The target is the C-terminal region of Spo0A, a sporulation initiation factor from Clostridia.

Target sequence: MTKQEKAEGEHMRKVYRLIRQLGMTSKYKGYYYVAEAVMMSMELQDYPIKITKDIYPHLAKKFKSTPVNIEHDIRTVINVCWTANKETMDRIAGYPLRYRPTNSEFVDMLAYYLVQTEYEEEEEQNPLMGNPQFKACQNLSGGL

Starting minibinder sequence: QDIDEIYEEIKPELSGKDLKNFRRYFFQNYQMYRNLDLSDEEKKELFKGIREEAKFIIKERAKKQ

Co-folded model of the target and the binder:
Amino acid sequence: MTKQEKAEGEHMRKVYRLIRQLGMTSKYKGYYYVAEAVMMSMELQDYPIKITKDIYPHLAKKFKSTPVNIEHDIRTVINVCWTANKETMDRIAGYPLRYRPTNSEFVDMLAYYLVQTEYEEEEEQNPLMGNPQFKACQNLSGGL
Amino acid sequence: QDIDEIYEEIKPELSGKDLKNFRRYFFQNYQMYRNLDLSDEEKKELFKGIREEAKFIIKERAKKQ
């Protein structure tokens, strides 16, 4: 296995672990679609990724579906998470969500969370990263 | 049937923050309608999904009453 293939496998495992914490299971087609969409968002940070132009057509081709069915299946699994695990969604977002996120907002939220978590893990492996000032932005949930 | 007619059908059933919330969802589906070459059957499914989202928002509001 190449170095890149090992890194992608590790990221994919982290993605599936996160979406399972949200209450998604493999019984939903959207489980696989969300995982792929989040990986795409994490890998293409330098390009503004558009869910309708980039993600839906890619997933439709890969999973032999249509863009409309991909949108529906992703929305379905987000609704499951929203109904059953809102507290976990709020924690991942970093603040209390007022409305169920759109598909695009949800994908971006998960991708951002995983990138941020990876950055924090790197800081813990470096003794100089104990600086409290550096961690101040983790507490974005707040008041009214 | 055109996507603008679906929006006008739903608009009177929502107000204030619920309409603003619905517009976030509607906009992304509008982009799909305009930017992808959808078949007539796919358009029917898209419109069904838009109506389902409106029903979801109305149902969420009713739970708070």

Every structure and effect described here comes from computational prediction rather than measurement.

## Trial 1: N21I

Problem: Is the N21I variant predicted to bind less or more avidly than the baseline, which for now is the starting design?

Solution: Far less avidly, by prediction. N21, on binder helix 2, rests against Y99 in a target loop. Isoleucine might seem a good partner for an aromatic ring, yet the variant has no reliable docked structure. This position may need a polar side chain. The baseline stays.

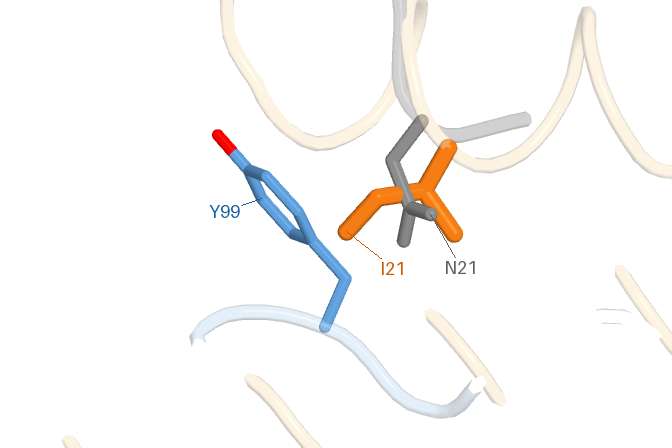
N21I beside target Y99, with the old side chain in gray, the new one in orange and the target's residues in blue. Dashes in these pictures mark polar contacts in a single prediction; a bond that most other predictions lack is treated as absent in the text.

## Trial 2: K17L/R24Q

Problem: Would ordering K17L/R24Q be expected to give a better binder than the baseline?

Solution: No, a much worse one is predicted, with no dependable binding arrangement. On binder helix 2, K17 lies near the similarly charged target R98. Binder R24 hydrogen-bonds to the target's R100 backbone, touches T102 and forms a salt bridge with E105. Losing that bridge could outweigh any relief of repulsion, but the mutations are not separated. Neither is kept.

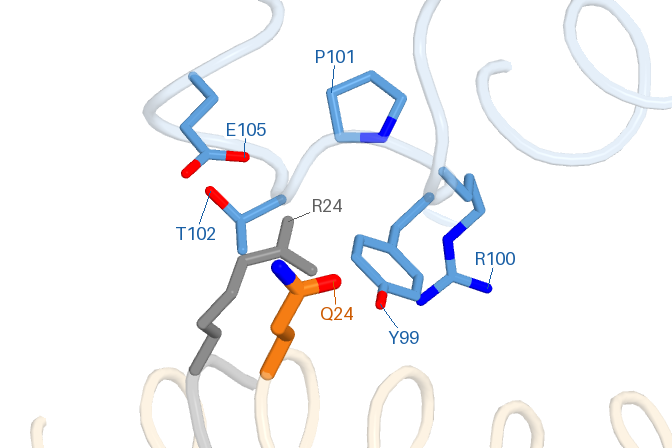
R24Q with target Y99, R100, P101, T102 and E105.

## Trial 3: M32R/F56L

Problem: Does M32R/F56L undermine the baseline's predicted binding?

Solution: Yes, severely, and the pair is dropped. M32, on binder helix 2, nestles among target T52, Y56, P67, V68 and E71, while F56, on binder helix 3, leans on target R100. The variant cannot be placed with confidence. Putting a charge into a largely nonpolar patch is a plausible cause, though removing the aromatic ring may also matter.

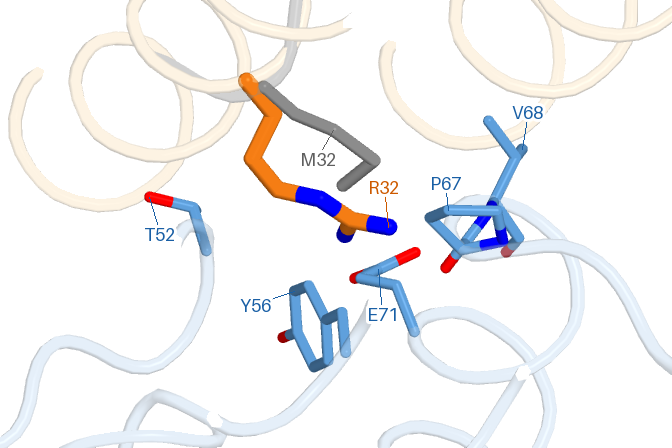
M32R laid onto the earlier design's pose, among target T52, Y56, P67, V68 and E71.

## Trial 4: Q31S/L36H

Problem: What is the predicted binding verdict on Q31S/L36H?

Solution: Strongly unfavorable in the model, so the baseline stands. Q31, on binder helix 2, only grazes target T52, while L36, in the following loop, lies against target P67. No convincing complex forms with the mutations. A polar histidine may suit the proline ring less well than leucine does, although either change could be responsible.

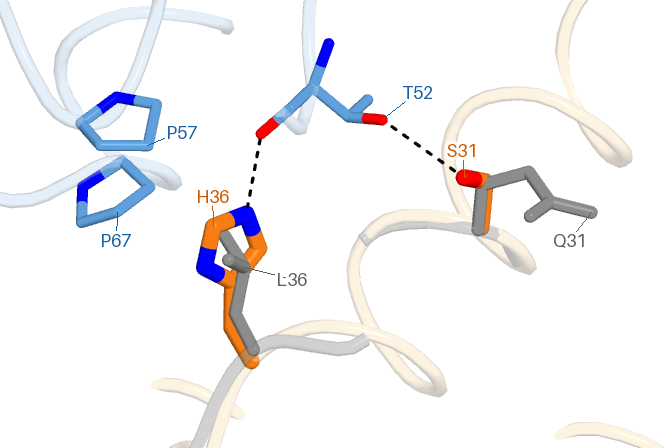
Q31S and L36H near target T52, P57 and P67.

## Trial 5: E42L/F56L

Problem: Should E42L/F56L bind less or more avidly than the baseline, according to the model?

Solution: Much less avidly, by prediction, and it is discarded. On binder helix 3, E42 touches the target's loop residue T66, and F56 touches target R100. The double mutant has no trustworthy pose. Leucine strips the charge from one position and the flat ring from the other, but the contacts cannot show which loss matters more.

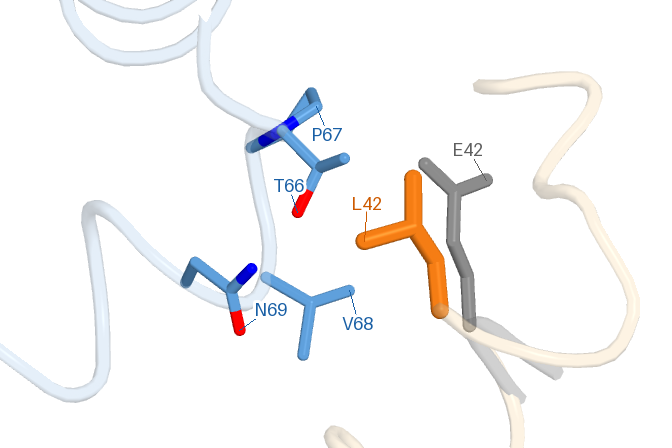
E42L laid onto the earlier design's pose, beside target T66, P67, V68 and N69.

## Trial 6: Y25Q

Problem: Is Y25Q expected to be a better binder to order than the baseline?

Solution: Yes, a better binder is predicted. Y25, on binder helix 2, hydrogen-bonds to target E71 and R75 and lies against R75. Glutamine switches to the target loop, hydrogen-bonding to R100, including its backbone, and touching T102. Binder F56 also gains contact with target N79, and binder E60 a hydrogen bond to target W82. The slimmer amide seems to let the binder settle more favorably. Y25Q becomes the baseline.

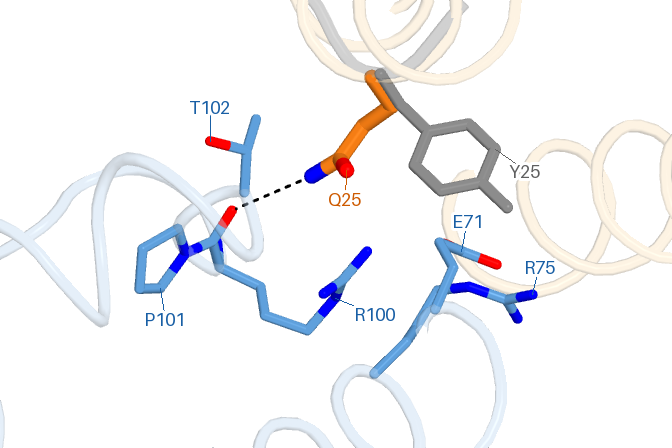
Y25Q with target E71, R75, R100, P101 and T102.

## Trial 7: F56L

Problem: Does F56L alone undermine the new baseline's modelled binding?

Solution: Yes, predicted binding weakens. Binder F56 lies against target N79 and R100, which leucine hardly reaches. Binder E60 loses its hydrogen bond to target W82, though binder R24 gains contact with target Y99. The broad ring probably covers the flat amide and guanidinium groups better than leucine can. F56 stays.

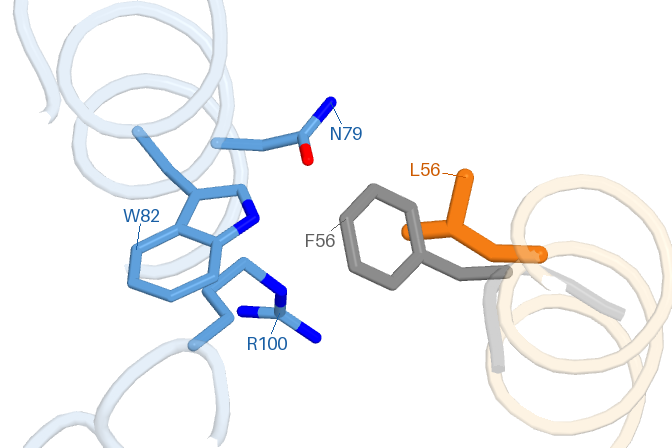
F56L with target N79, W82 and R100.

## Trial 8: N21I/L38A

Problem: What binding verdict does the model give N21I/L38A?

Solution: Very unfavorable, with much weaker binding predicted. Binder N21 touches target Y99, and L38, in a binder loop, covers target V68. The variant finds no reliable placement. Alanine probably leaves the valine less covered, but N21I alone already disrupts the starting design, so the cost of L38A is unknown. Neither is kept.

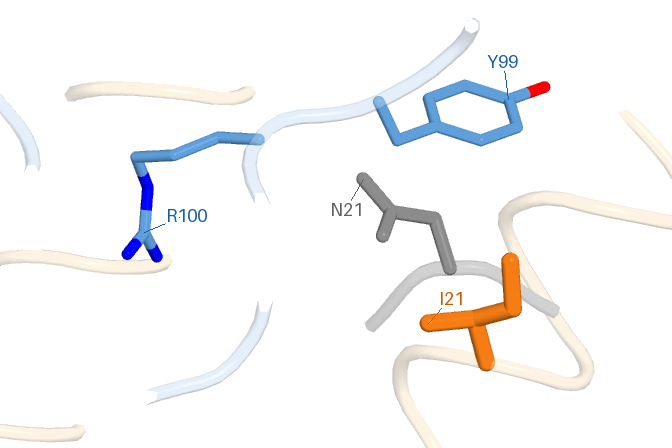
N21I laid onto the earlier design's pose, near target Y99 and R100.

## Trial 9: F56Y

Problem: Is F56Y predicted to bind less or more avidly than the baseline?

Solution: Far less avidly in the model. Tyrosine at binder position 56 retains contact with target N79 but loses R100, while binder R24 picks up target Y99. The added hydroxyl may shift the ring off the arginine. Together with F56L, this suggests that the site prefers phenylalanine's particular shape, which the baseline retains.

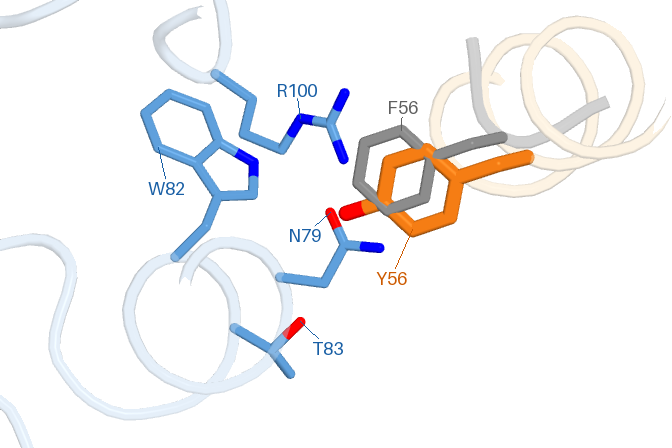
F56Y with target N79, W82, T83 and R100.

## Trial 10: R24E

Problem: Would an order for R24E be expected to deliver a better binder?

Solution: No, the prediction is a far worse one. Binder R24 loses its hydrogen bond to the target's R100 backbone, its contact with T102 and its salt bridge with E105. Glutamate instead puts a negative charge near target E105. Attraction presumably turns into repulsion, which agrees with the poor result for the pair containing R24Q. R24 stays.

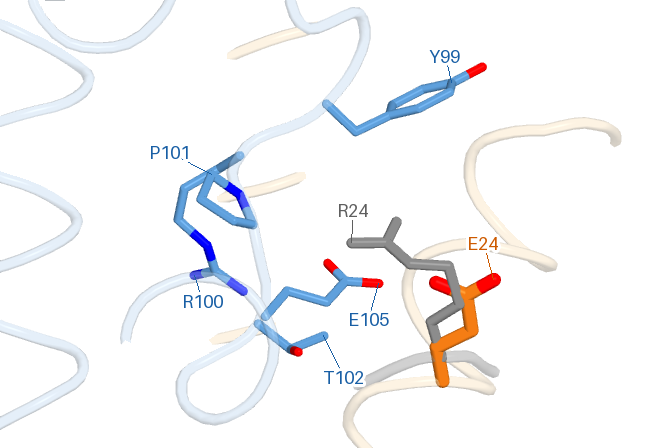
R24E with target Y99, R100, P101, T102 and E105.

## Trial 11: K17Y

Problem: Does K17Y undermine the baseline's predicted hold on the target?

Solution: No, it keeps pace in the model. Binder position 17 no longer holds a positive charge near target R98, and the tyrosine lies against target Y99, with a backbone hydrogen bond to it as well. These attractive-looking changes bring no clear gain, suggesting a tolerant position. The baseline keeps K17.

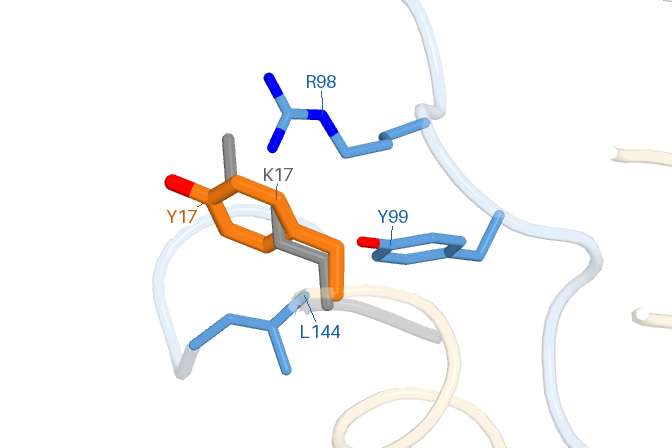
K17Y with target R98, Y99 and L144.

## Trial 12: M32Y

Problem: What is the computed binding verdict on M32Y?

Solution: Sharply unfavorable, with far weaker binding expected. Binder M32 fits among target Y56, P67, V68 and E71, whereas the tyrosine variant has no credible docked arrangement. Flexible, nonpolar methionine can probably adapt to this patch in a way that a rigid ring, or the charged arginine tried earlier, cannot. M32 stays.

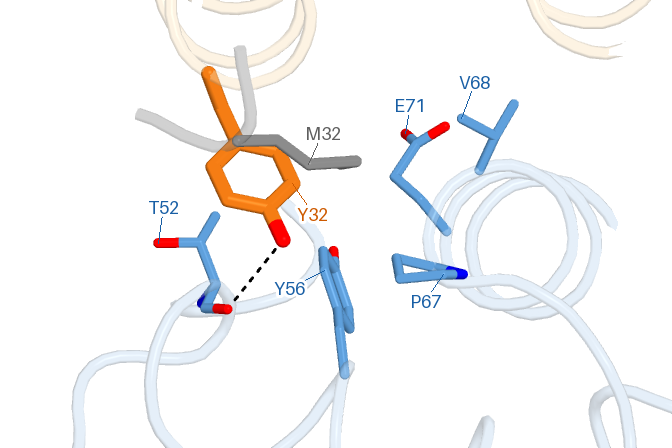
M32Y among target T52, Y56, P67, V68 and E71.

## Trial 13: E52A

Problem: Does the model have E52A binding less or more avidly than the baseline?

Solution: Less avidly, by prediction. E52, on binder helix 3, forms a salt bridge with target R75, while alanine makes no lasting target contact. Binder E53 picks up a bridge to R75 and binder R24 touches target Y99, but these apparently fail to compensate. The target's basic patch seems to favor having both acids nearby, and E52 stays.

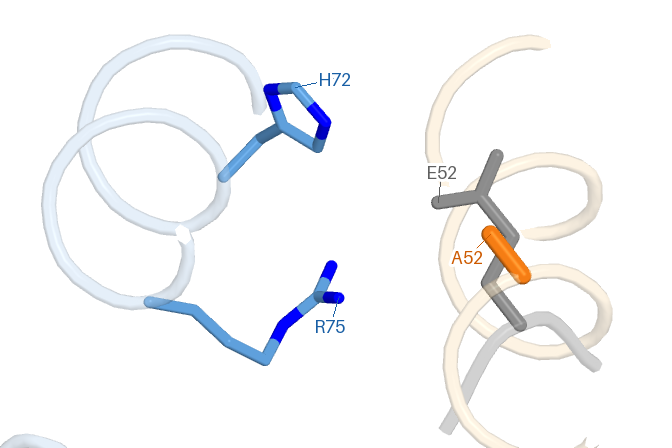
E52A beside target H72 and R75.

## Trial 14: N29F/G49N

Problem: Would ordering N29F/G49N give a better predicted binder than the baseline?

Solution: Yes, a better one is expected. On binder helix 2, N29 only brushes target E71, whereas phenylalanine lies against E71 and R75. On binder helix 3, G49 scarcely meets target R75, whereas asparagine rests on H72. Binder E45 gains contact with target V68, binder E53 bridges to target R75, and binder R24 trades target T102 for Y99.

The larger side chains probably fill space along the target helix, though their separate contributions are unknown. Both join Y25Q in the baseline.

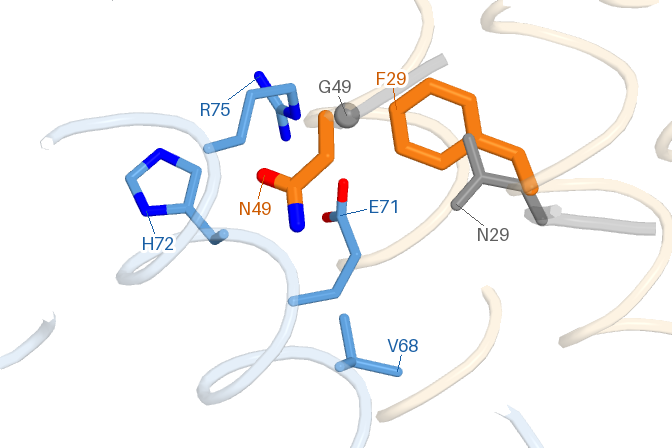
N29F and G49N with target V68, E71, H72 and R75.

## Trial 15: Q31M/N35H

Problem: Does Q31M/N35H undermine the updated baseline's modelled binding?

Solution: Yes, predicted binding falls steeply. On binder helix 2, Q31 skims target T52 and N35 touches target K53. With both replaced, the model cannot settle on a pose. These modest contacts do not explain so large a loss, and neither mutation can be singled out. The baseline is unchanged.

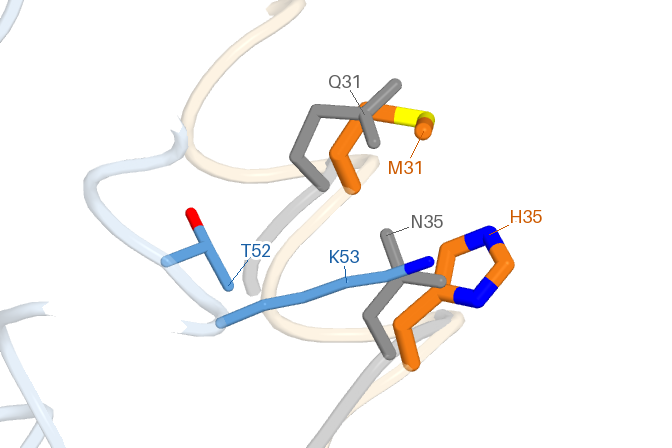
Q31M and N35H laid onto the earlier design's pose, near target T52 and K53.

## Trial 16: K17A/K20R

Problem: What is the modelled binding verdict on K17A/K20R?

Solution: Indifferent, with no real change predicted. Alanine at binder position 17 removes the charge near target R98 and only grazes R98 and Y99. One helical turn along, binder K20 has slight contact with target Y99, and its arginine replacement brings positive charge back near R98. The effects may cancel, or both may be small. The pair is not adopted.

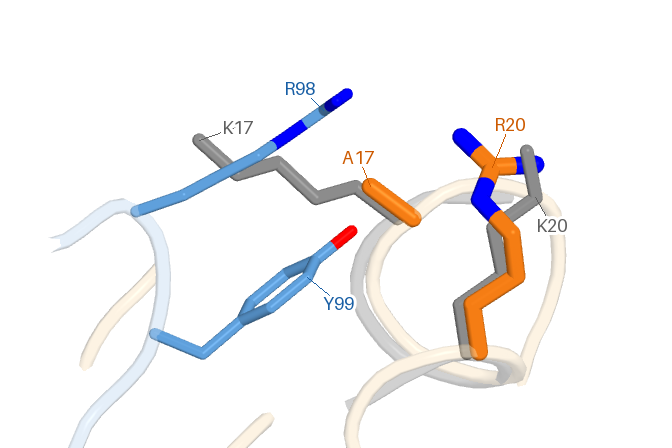
K17A and K20R beside target R98 and Y99.

## Trial 17: N21E/E53D

Problem: Is N21E/E53D expected to bind less or more avidly than the baseline?

Solution: More avidly, by prediction. Glutamate at binder position 21 preserves contact with target Y99 and adds a salt bridge to R100, which isoleucine could not supply. On binder helix 3, the shorter D53 keeps its bridges to target R75 and R100 and now also sits against R75. Binder K17 gains a hydrogen bond to the target's R98 backbone, and binder K20 and Q25 settle against target Y99 and R100, respectively. Binder E60 loses its bond to target W82.

Closer pairing of acids with the target's arginines is a likely explanation, though neither mutation is tested alone. Both enter the baseline.

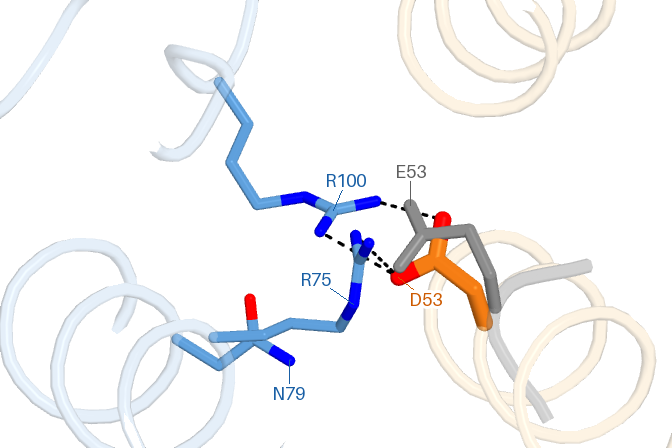
E53D with target R75, N79 and R100.

## Trial 18: N35Q

Problem: Is N35Q predicted to be a better binder to order than the baseline?

Solution: No, an equivalent one is predicted. N35, on binder helix 2, touches target K53, and the longer glutamine reaches target T52 as well. It offers the same amide chemistry, and the extra reach apparently adds little. N35 stays.

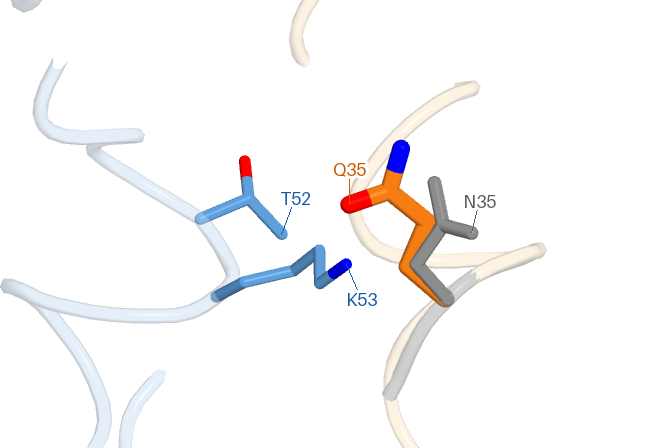
N35Q beside target T52 and K53.

## Trial 19: N35Y/K63I

Problem: Does N35Y/K63I undermine the baseline's computed binding?

Solution: No, predicted binding keeps pace. Tyrosine at binder position 35 rests on target K53, as asparagine does. K63, near the end of binder helix 3, only brushes target T83, and isoleucine makes no persistent contact. Both positions appear to tolerate these changes without benefiting, so the baseline stays.

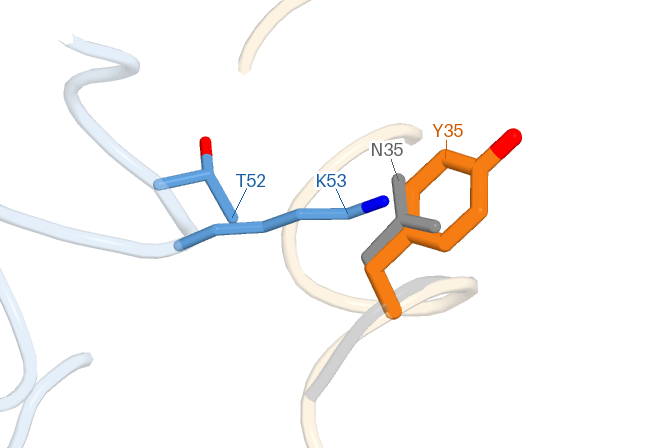
N35Y beside target T52 and K53.

## What the predictions favor

The best design overall comes from trial 17 and carries N21E/Y25Q/N29F/G49N/E53D. It has a confidently modelled interface and is predicted to bind far better than the starting design.

Final sequence: QDIDEIYEEIKPELSGKDLKEFRRQFFQFYQMYRNLDLSDEEKKELFKNIREDAKFIIKERAKKQ

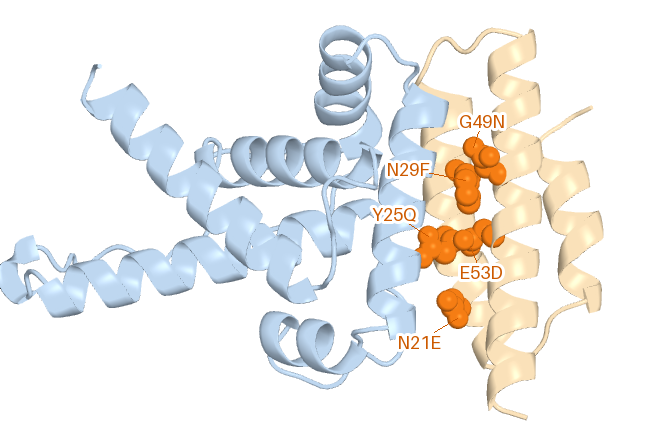
The whole final complex, with the target in pale blue, the binder in pale orange and the side chains that differ from the start as orange spheres.

Along the target loop from R98 to T102, the predictions favor polar and charged partners. Binder Q25 hydrogen-bonds to the backbone of target R100 and P101, binder E21 pairs with target R100, and binder R24 pairs with nearby target E105. Binder F56 supplies a plain aromatic ring against target N79 and R100.

Around target H72 and R75, they favor acids and well-filled space. Binder D53 bridges target R75 and R100, while binder E52 now hydrogen-bonds to target H72. Binder F29 covers target E71 and R75, and binder N49 meets target H72. The evidence for F29 with N49, and for E21 with D53, applies to each pair together.

The target patch around Y56, P67 and V68 is best served by flexible methionine at binder position 32, with binder L36, L38 and L46 providing nonpolar cover nearby. Binder positions 17, 20, 35 and 63 accept some substitutions without a predicted gain.

On the binder, the predictions argue against isoleucine at 21, an acid at 24, tyrosine at 32, alanine at 52, and leucine or tyrosine at 56. Arginine at 32 and changes at 31, 36, 38 and 42 call for caution, although they fare badly in combinations that leave the cause uncertain.